# A computational notebook on a nanobody against a DUF2283 domain-containing protein

Target, a DUF2283 domain-containing protein from Thermoprotei (possibly one domain of it): MSDQENKKFNIYDLNNLWIEYDKQNDSLYIYFAPENVEAEESFLIGDDVIVAVKDDSLISITIMNFSKRIGVELC

Binder, the starting nanobody (VHH), 121 residues: DVQLQESGGGSVQAGGSLTLSCTASGLTFSNYAFGWYRQAPGKERELIATIINNGQISYKDSVQGRFIITRDNTGDNTKSTVTLQMNRLKPEDTAVYYCNTFNINRPVWTWGQGTRVTVSS

Predicted structure:
């Protein structure tokens, strides 16, 4: 069955939102799930964004080259 | 514990080729992304190639068409070898090259020690 939901992502658990910046990798990690939730699929969007999903729900976004993308030097 | 072993650096004349390897062990790697970075003297470290668990690949424009990243996991995904084939090398490719890996499910990054590549004219 073709399912139009393939392009639709719910947020897995917005009440479990947390964000981390990794200075060494210049990467911003946005997580919408408890740590024990494992991705079923991931996708590279453009050159530097990774989106991870489970059960058609978004569980994390990773933005690499973050400081260069936004044009600032982060401390 | 995730461990990375980098190898394959060295010196080569312009126009030559080198292959870098990065072997990751210690965990099941089906949910890890891998990247190659490089840092030339006096320059910022730059991401030059990425491969994620579904096989999608990205290259920085300066290496597109010359560098090829590949990933080979053991059958049970307890080891991954990520390879960077570098062709048509130029003096500006001279740098320390770093492999890293990243767990897509949580923000844990592991870096290699770096391997030096020198390209002479």
């Amino acid at each position: 069955m073709s399912d139009q939901e393939n392009k639709k992502f719910n947020i897995y658990d917005l009440n479990n939102l947390w964000i981390e910046y990794d200075k060494q990798n210049d990467s911003l990690y946005i997580y919408f799930a408890p740590e024990n939730v494992e991705a079923e699929e991931s996708f590279l969007i453009g050159d530097d964004v990774i989106v991870a999903v489970k059960d058609d729900s978004l569980i994390s976004i990773t933005i690499m080259n973050f400081s260069k993308r936004i044009g600032v030097e982060l401390c | 514990d995730v461990q990375l072993q980098e190898s394959g650096g060295g010196s080569v004349q312009a126009g030559g080729s080198l292959t870098l390897s990065c072997t990751a062990s210690g965990l099941t790697f089906s949910n890890y992304a891998f990247g190659w970075y490089r840092q030339a003297p006096g320059k910022e470290r730059e991401l030059i190639a990425t491969i994620i668990n579904n096989g999608q690949i990205s290259y920085k424009d300066s290496v597109q068409g010359r560098f090829i990243i590949t990933r080979d996991n053991t059958g049970d995904n307890t080891k991954s070898t990520v390879t960077l084939q570098m062709n048509r090398l130029k003096p500006e490719d001279t740098a320390v090259y770093y492999c890293n890996t990243f767990n897509i499910n949580r923000p844990v990054w592991t870096w290699g020690q770096g391997t030096r590549v020198t390209v002479s004219s």

All structures and binding effects here were computed with a model; nothing was measured. Numbering runs sequentially along each chain as shown.

The site on the target was formed mostly by strands, with some loop and helix residues at its edges. Its center was nonpolar (Phe43, Leu44, Ile50). Around it lay aromatic residues (Trp18, Tyr29, Tyr31) and a number of acids, among them Glu35, Glu38, Glu40, Glu41 and Asp47. In the starting model, the binder's CDR2 covered the center through Ile52 and Gln56, while Ser58 met Asp47. CDR3 reached the aromatic residues through Phe102 and Pro107, and Asn105 met Glu38 and Ala39. Each variant below was compared with the best design so far, called the reference.

## 1. I104L

Following I104L, in CDR3, predicted binding to the target was essentially unaltered. The binder's Ile104 had packed against the target's Ser42 and Ile50; Leu104 kept only the Ile50 contact. Both side chains are nonpolar and similar in size, which may be why the exchange cost so little. The reference stayed as it was.

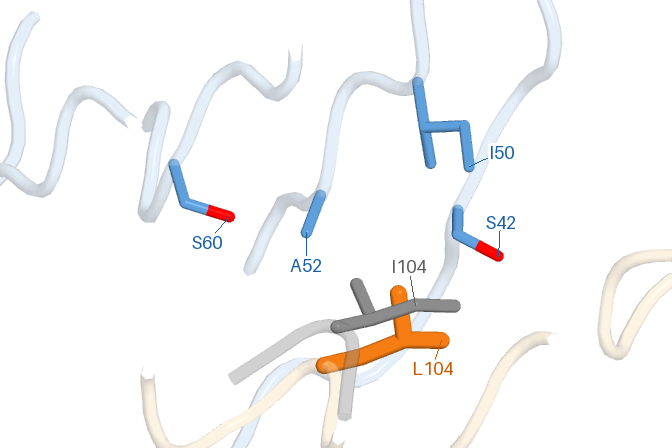
Close-up of I104L with target residues Ser42, Ile50, Ala52 and Ser60; the old side chain is gray, the new one orange and the target blue. In every panel, a dashed line is a polar contact in that particular model; the description keeps to bonds found in a majority of the models.

## 2. F102L

F102L, in CDR3, against the target: favorable, by prediction. The binder's Phe102 had packed on the target's Tyr29, Ile50 and Thr62, whereas the smaller Leu102 made only marginal contact with Tyr29 and Thr62. Elsewhere, the binder's Asn31 gained a hydrogen bond to the target's Ser42. That bond may have contributed, but the contacts at position 102 itself do not explain the improvement. F102L was carried forward in the new reference.

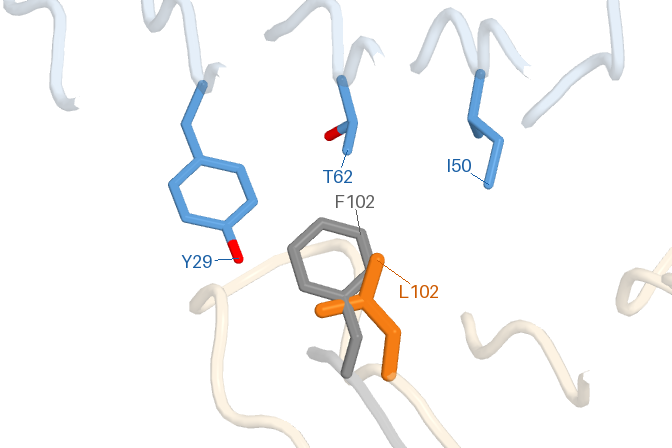
Close-up of F102L with target residues Tyr29, Ile50 and Thr62.

## 3. S58Q

The consequence of S58Q, in CDR2, for complex formation with the target was a predicted loss. The binder's Ser58 had hydrogen-bonded to the target's Asp47 and packed against it, and Gln58 did both as well. The listed contacts therefore do not account for the result; the longer side chain may simply have been harder to accommodate. The reference kept Ser58.

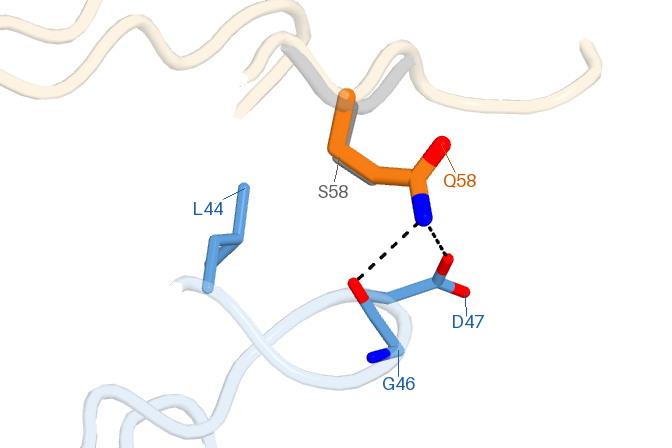
Close-up of S58Q with target residues Leu44, Gly46 and Asp47.

## 4. Y59F

Following Y59F, in CDR2, predicted binding to the target was about the same. The edit removed a hydroxyl group from a binder residue at the margin of the interface. Both Tyr59 and Phe59 came only weakly near the target's Asp47, so there was probably little contact to alter. The reference was unchanged.

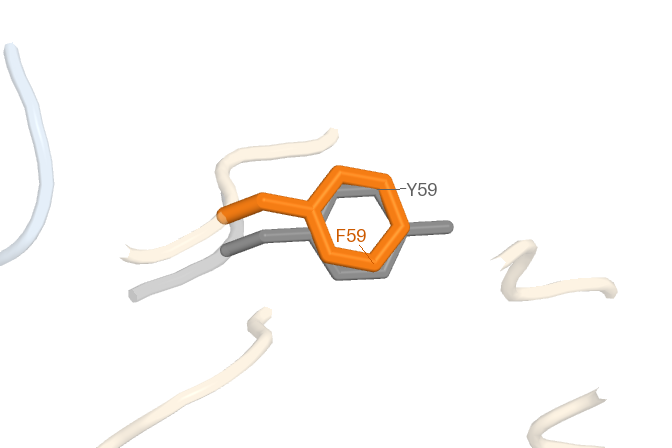
Close-up of Y59F; no target residue is close enough to be drawn.

## 5. Q56V

Q56V, in CDR2, against the target: strongly unfavorable, by prediction. The binder's Gln56 had packed on the target's Phe43 and Leu44, and its side chain had hydrogen-bonded to the backbone of Leu44. The model gave no reliable placement for the Val56 variant, so its new contacts cannot be described. Valine's side chain cannot form a hydrogen bond, and losing that interaction is a likely part of the cost. Gln56 was retained.

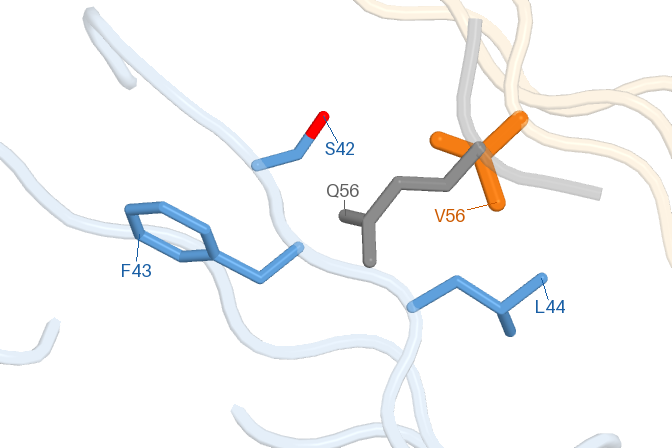
Close-up of Q56V with target residues Ser42, Phe43 and Leu44.

## 6. L102V

The consequence of L102V, in CDR3, for complex formation with the target was a predicted loss. This edit acted on the leucine introduced earlier. Leu102 had touched Tyr29 and Thr62 only lightly; Val102 packed on the target's Ile50. The rest of the interface rearranged too. Asn31 bonded to the backbone of Glu40 and Arg106 packed on Trp18 and Tyr31, but hydrogen bonds from Ser58 to Asp47, Asn105 to the Ala39 backbone and Trp111 to Asn25 disappeared. Those losses may have outweighed the gains. Leu102 stayed in the reference.

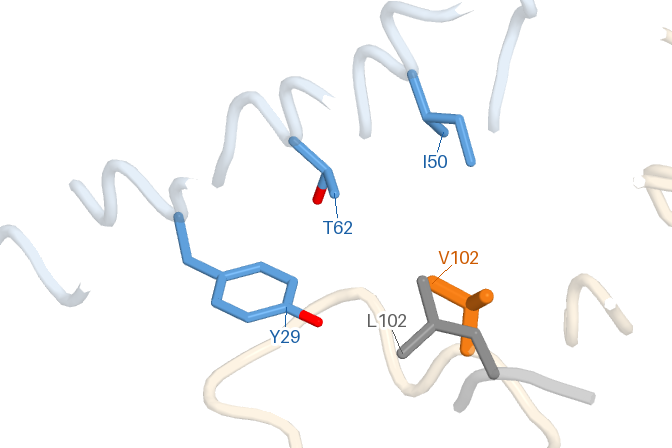
Close-up of L102V with target residues Tyr29, Ile50 and Thr62.

## 7. P107G

Following P107G, in CDR3, predicted binding to the target was nearly unaltered. The binder's Pro107 had packed on the target's Trp18, Tyr29 and Tyr31. Gly107, with no side chain to pack, instead made a hydrogen bond from its backbone to Tyr31. That new bond may have offset the lost packing. The reference kept Pro107.

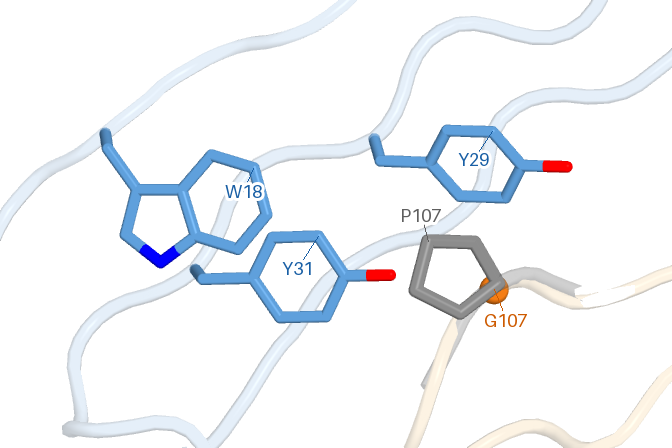
Close-up of P107G with target residues Trp18, Tyr29 and Tyr31.

## 8. N31L

N31L, in CDR1, against the target: favorable, by prediction. The binder's Asn31 had made a hydrogen bond to the target's Ser42. Leu31 gave that up and packed across Ala39, Glu40, Glu41 and Ser42. The broader nonpolar contact probably more than repaid the lost bond, since even glutamate has a carbon chain that leucine can pack against. N31L joined F102L in the new reference.

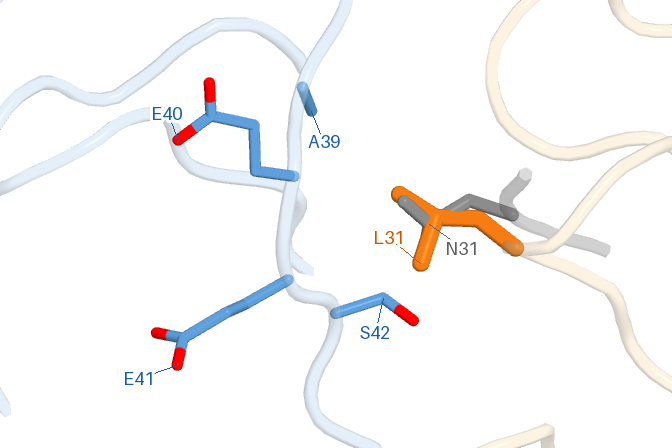
Close-up of N31L with target residues Ala39, Glu40, Glu41 and Ser42.

## 9. I52Y

The consequence of I52Y, in CDR2, for complex formation with the target was a large predicted loss. The binder's Ile52 had packed on the target's Phe43 and Leu44, at the nonpolar center of the site. With Tyr52 the model found no dependable arrangement, so the replacement contacts are unknown. The larger, differently shaped side chain may not have fitted where isoleucine did. Ile52 was kept.

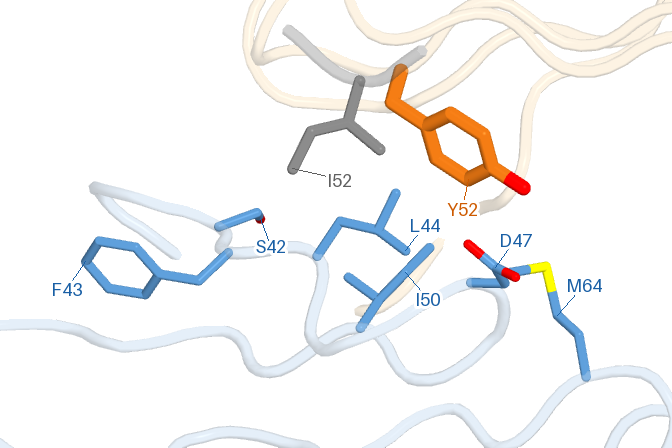
Close-up of I52Y with target residues Ser42, Phe43, Leu44, Asp47, Ile50 and Met64.

## 10. S58N

Following S58N, in CDR2, predicted binding to the target was about the same. The binder's Ser58 had hydrogen-bonded to the side chain of the target's Asp47; Asn58 bonded to the Asp47 backbone instead, and both packed on that residue. Asparagine is polar and shorter than glutamine, which may be why it was tolerated here. The reference retained Ser58.

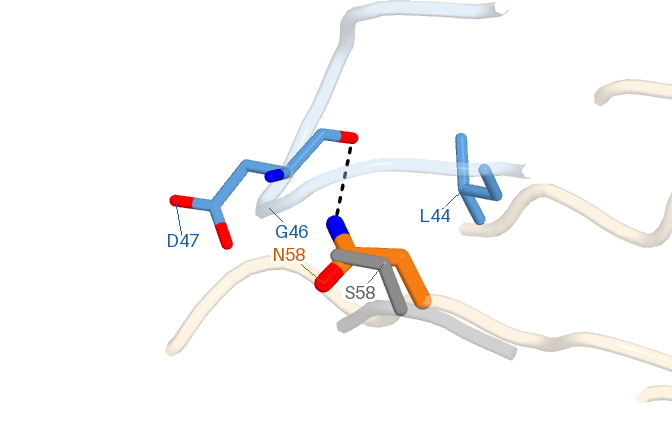
Close-up of S58N with target residues Leu44, Gly46 and Asp47.

## 11. I104L

I104L, in CDR3, against the target: unfavorable, by prediction, when made in the reference carrying F102L and N31L. Ile104 and Leu104 both packed on the target's Ile50. The variant even gained packing elsewhere, from Leu47 on Met64 and from Trp111 on Asn25. The contacts do not explain the loss, nor why the same edit had been nearly neutral in the starting design. Ile104 remained.

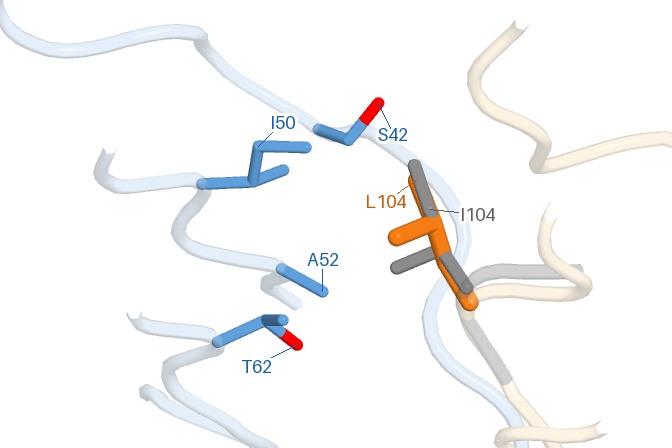
Close-up of I104L with target residues Ser42, Ile50, Ala52 and Thr62.

## 12. P107R

The consequence of P107R, in CDR3, for complex formation with the target was a predicted gain. The binder's Pro107 had packed on the target's Tyr29 and Tyr31. Arg107 packed on both and on Trp18, hydrogen-bonded to Tyr31 and formed a salt bridge with Glu35. A long, positively charged side chain plausibly suits this mix of aromatic residues and a nearby acid. Ser58 also moved its hydrogen bond from the side chain of Asp47 to its backbone. P107R was carried forward alongside F102L and N31L.

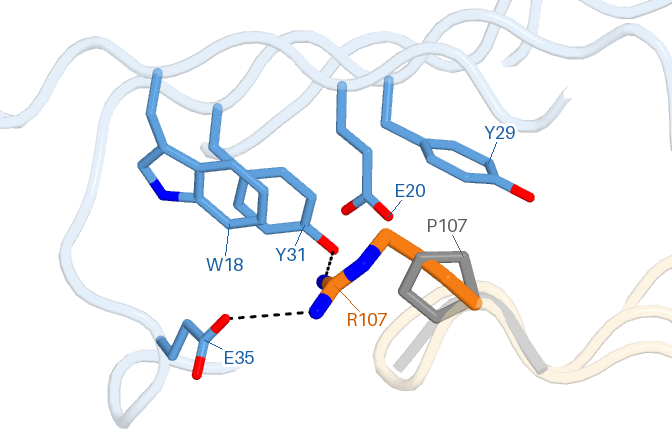
Close-up of P107R with target residues Trp18, Glu20, Tyr29, Tyr31 and Glu35.

## 13. I52L

Following I52L, in CDR2, predicted binding to the target was greatly reduced. The binder's Ile52 had packed on the target's Phe43 and Leu44; Leu52 packed on those two plus Ser42 and Ile50. The binder's pose shifted, however. Asn103 gained contacts with Tyr29 and Tyr31, while Leu31 lost its packing on Ala39, Glu41 and Ser42. Leucine is as nonpolar as isoleucine and about the same size, so side-chain shape may be what matters here. Ile52 was kept.

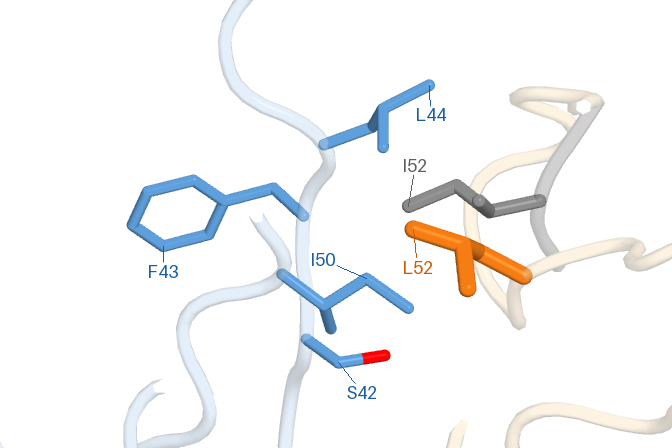
Close-up of I52L with target residues Ser42, Phe43, Leu44 and Ile50.

## 14. S58N

S58N, in CDR2, against the target: no clear effect, by prediction, in the reference now carrying P107R. The binder's Ser58 had bonded to the backbone of the target's Asp47 and packed on that residue. Asn58 hydrogen-bonded to Asp48 instead. One polar contact with an acidic residue may have stood in for another. The reference kept Ser58.

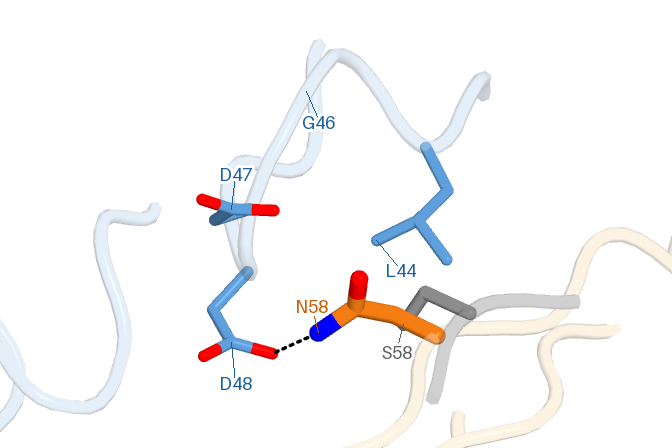
Close-up of S58N with target residues Leu44, Gly46, Asp47 and Asp48.

## 15. N105G

The consequence of N105G, in CDR3, for complex formation with the target was a large predicted loss. The binder's Asn105 had packed on the target's Glu38 and Ala39, with its side chain hydrogen-bonded to the Ala39 backbone. Gly105 has no side chain to do either, which probably contributed; its backbone bonded to Tyr31 instead. The pose also shifted: Tyr32 took up contacts with Ala39, while Leu31 lost its packing on Ala39, Glu40 and Glu41. Asn105 was retained.

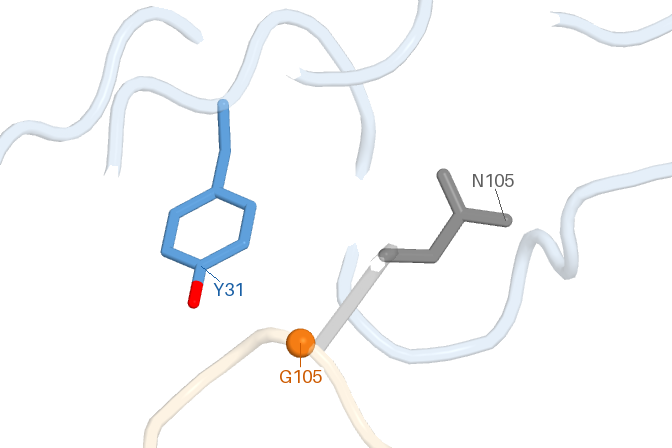
Close-up of N105G, with the old binder laid onto the new pose, and target residue Tyr31.

## 16. T50D

Following T50D, in CDR2, predicted binding to the target was about the same. Both Thr50 and Asp50 of the binder made only slight contact with the target's Leu44, Asp47 and Met64. Around them, Ile52 gained packing on Ser42 and Ser58 switched its bond to the Asp47 side chain, while Leu31 and Asn53 lost contacts with Ser42. The edit placed a negative charge near an acid, yet no clear penalty appeared, perhaps because the contact was so light. Thr50 stayed.

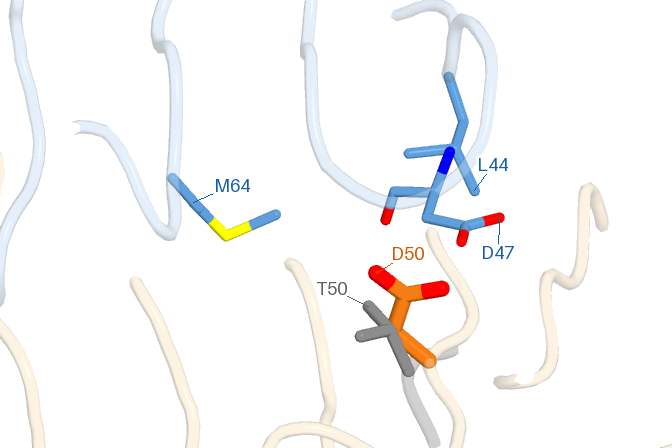
Close-up of T50D with target residues Leu44, Asp47 and Met64.

## 17. I52F

I52F, in CDR2, against the target: strongly unfavorable, by prediction. The binder's Ile52 had packed on the target's Phe43 and Leu44. The model could not place the Phe52 variant with confidence, so no new contacts can be claimed. Phenylalanine is nonpolar too, which suggests that being nonpolar is not enough at this position. The reference kept Ile52.

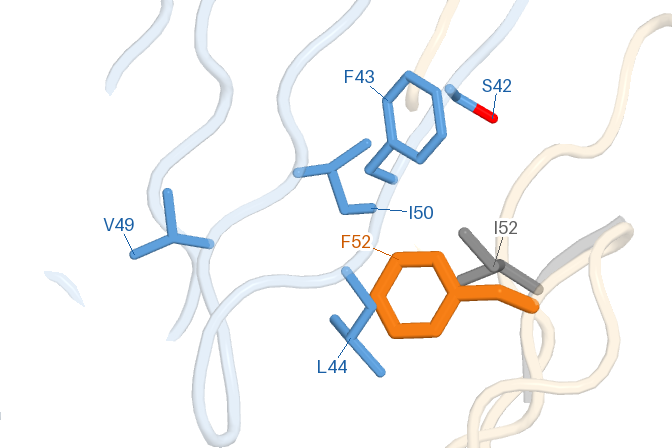
Close-up of I52F, with the variant laid onto the earlier design's pose, and target residues Ser42, Phe43, Leu44, Val49 and Ile50.

## The final design

The overall best design carried F102L, N31L and P107R, and its predicted binding was far better than that of the starting nanobody.

Final binder: DVQLQESGGGSVQAGGSLTLSCTASGLTFSLYAFGWYRQAPGKERELIATIINNGQISYKDSVQGRFIITRDNTGDNTKSTVTLQMNRLKPEDTAVYYCNTLNINRRVWTWGQGTRVTVSS

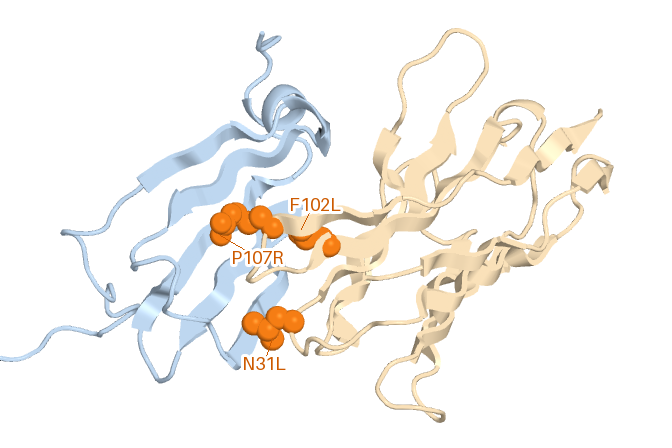
The whole final complex, with the target pale blue, the binder pale orange and the side chains that differ from the start shown as orange spheres.

## What this target wants from a binder

The predictions favor a binder that fills the nonpolar center of the site precisely and uses polar or charged groups around it. At position 52, isoleucine over Phe43 and Leu44 was the only residue that held up: tyrosine, leucine and phenylalanine were all much worse. Beside it, Gln56 combined packing with a hydrogen bond to the Leu44 backbone, and valine was a poor substitute.

At the Ala39 to Ser42 edge, the predictions favor a nonpolar leucine at position 31 and a side chain at position 105 that can both pack and hydrogen-bond, as asparagine does. Glycine at 105 is best avoided. Near Trp18, Tyr29, Tyr31 and Glu35, a long, positively charged residue at position 107 looked best; glycine there merely matched proline in an earlier reference.

Position 58, facing Asp47, suited a short polar residue: serine and asparagine were about equal, and glutamine was worse. At position 102, leucine was preferred to both phenylalanine and valine, though the contacts leave the reason open. Isoleucine is the safer choice at 104, since leucine was neutral in one reference and worse in another. Positions 50 and 59 made little contact, and the single edit tried at each changed little.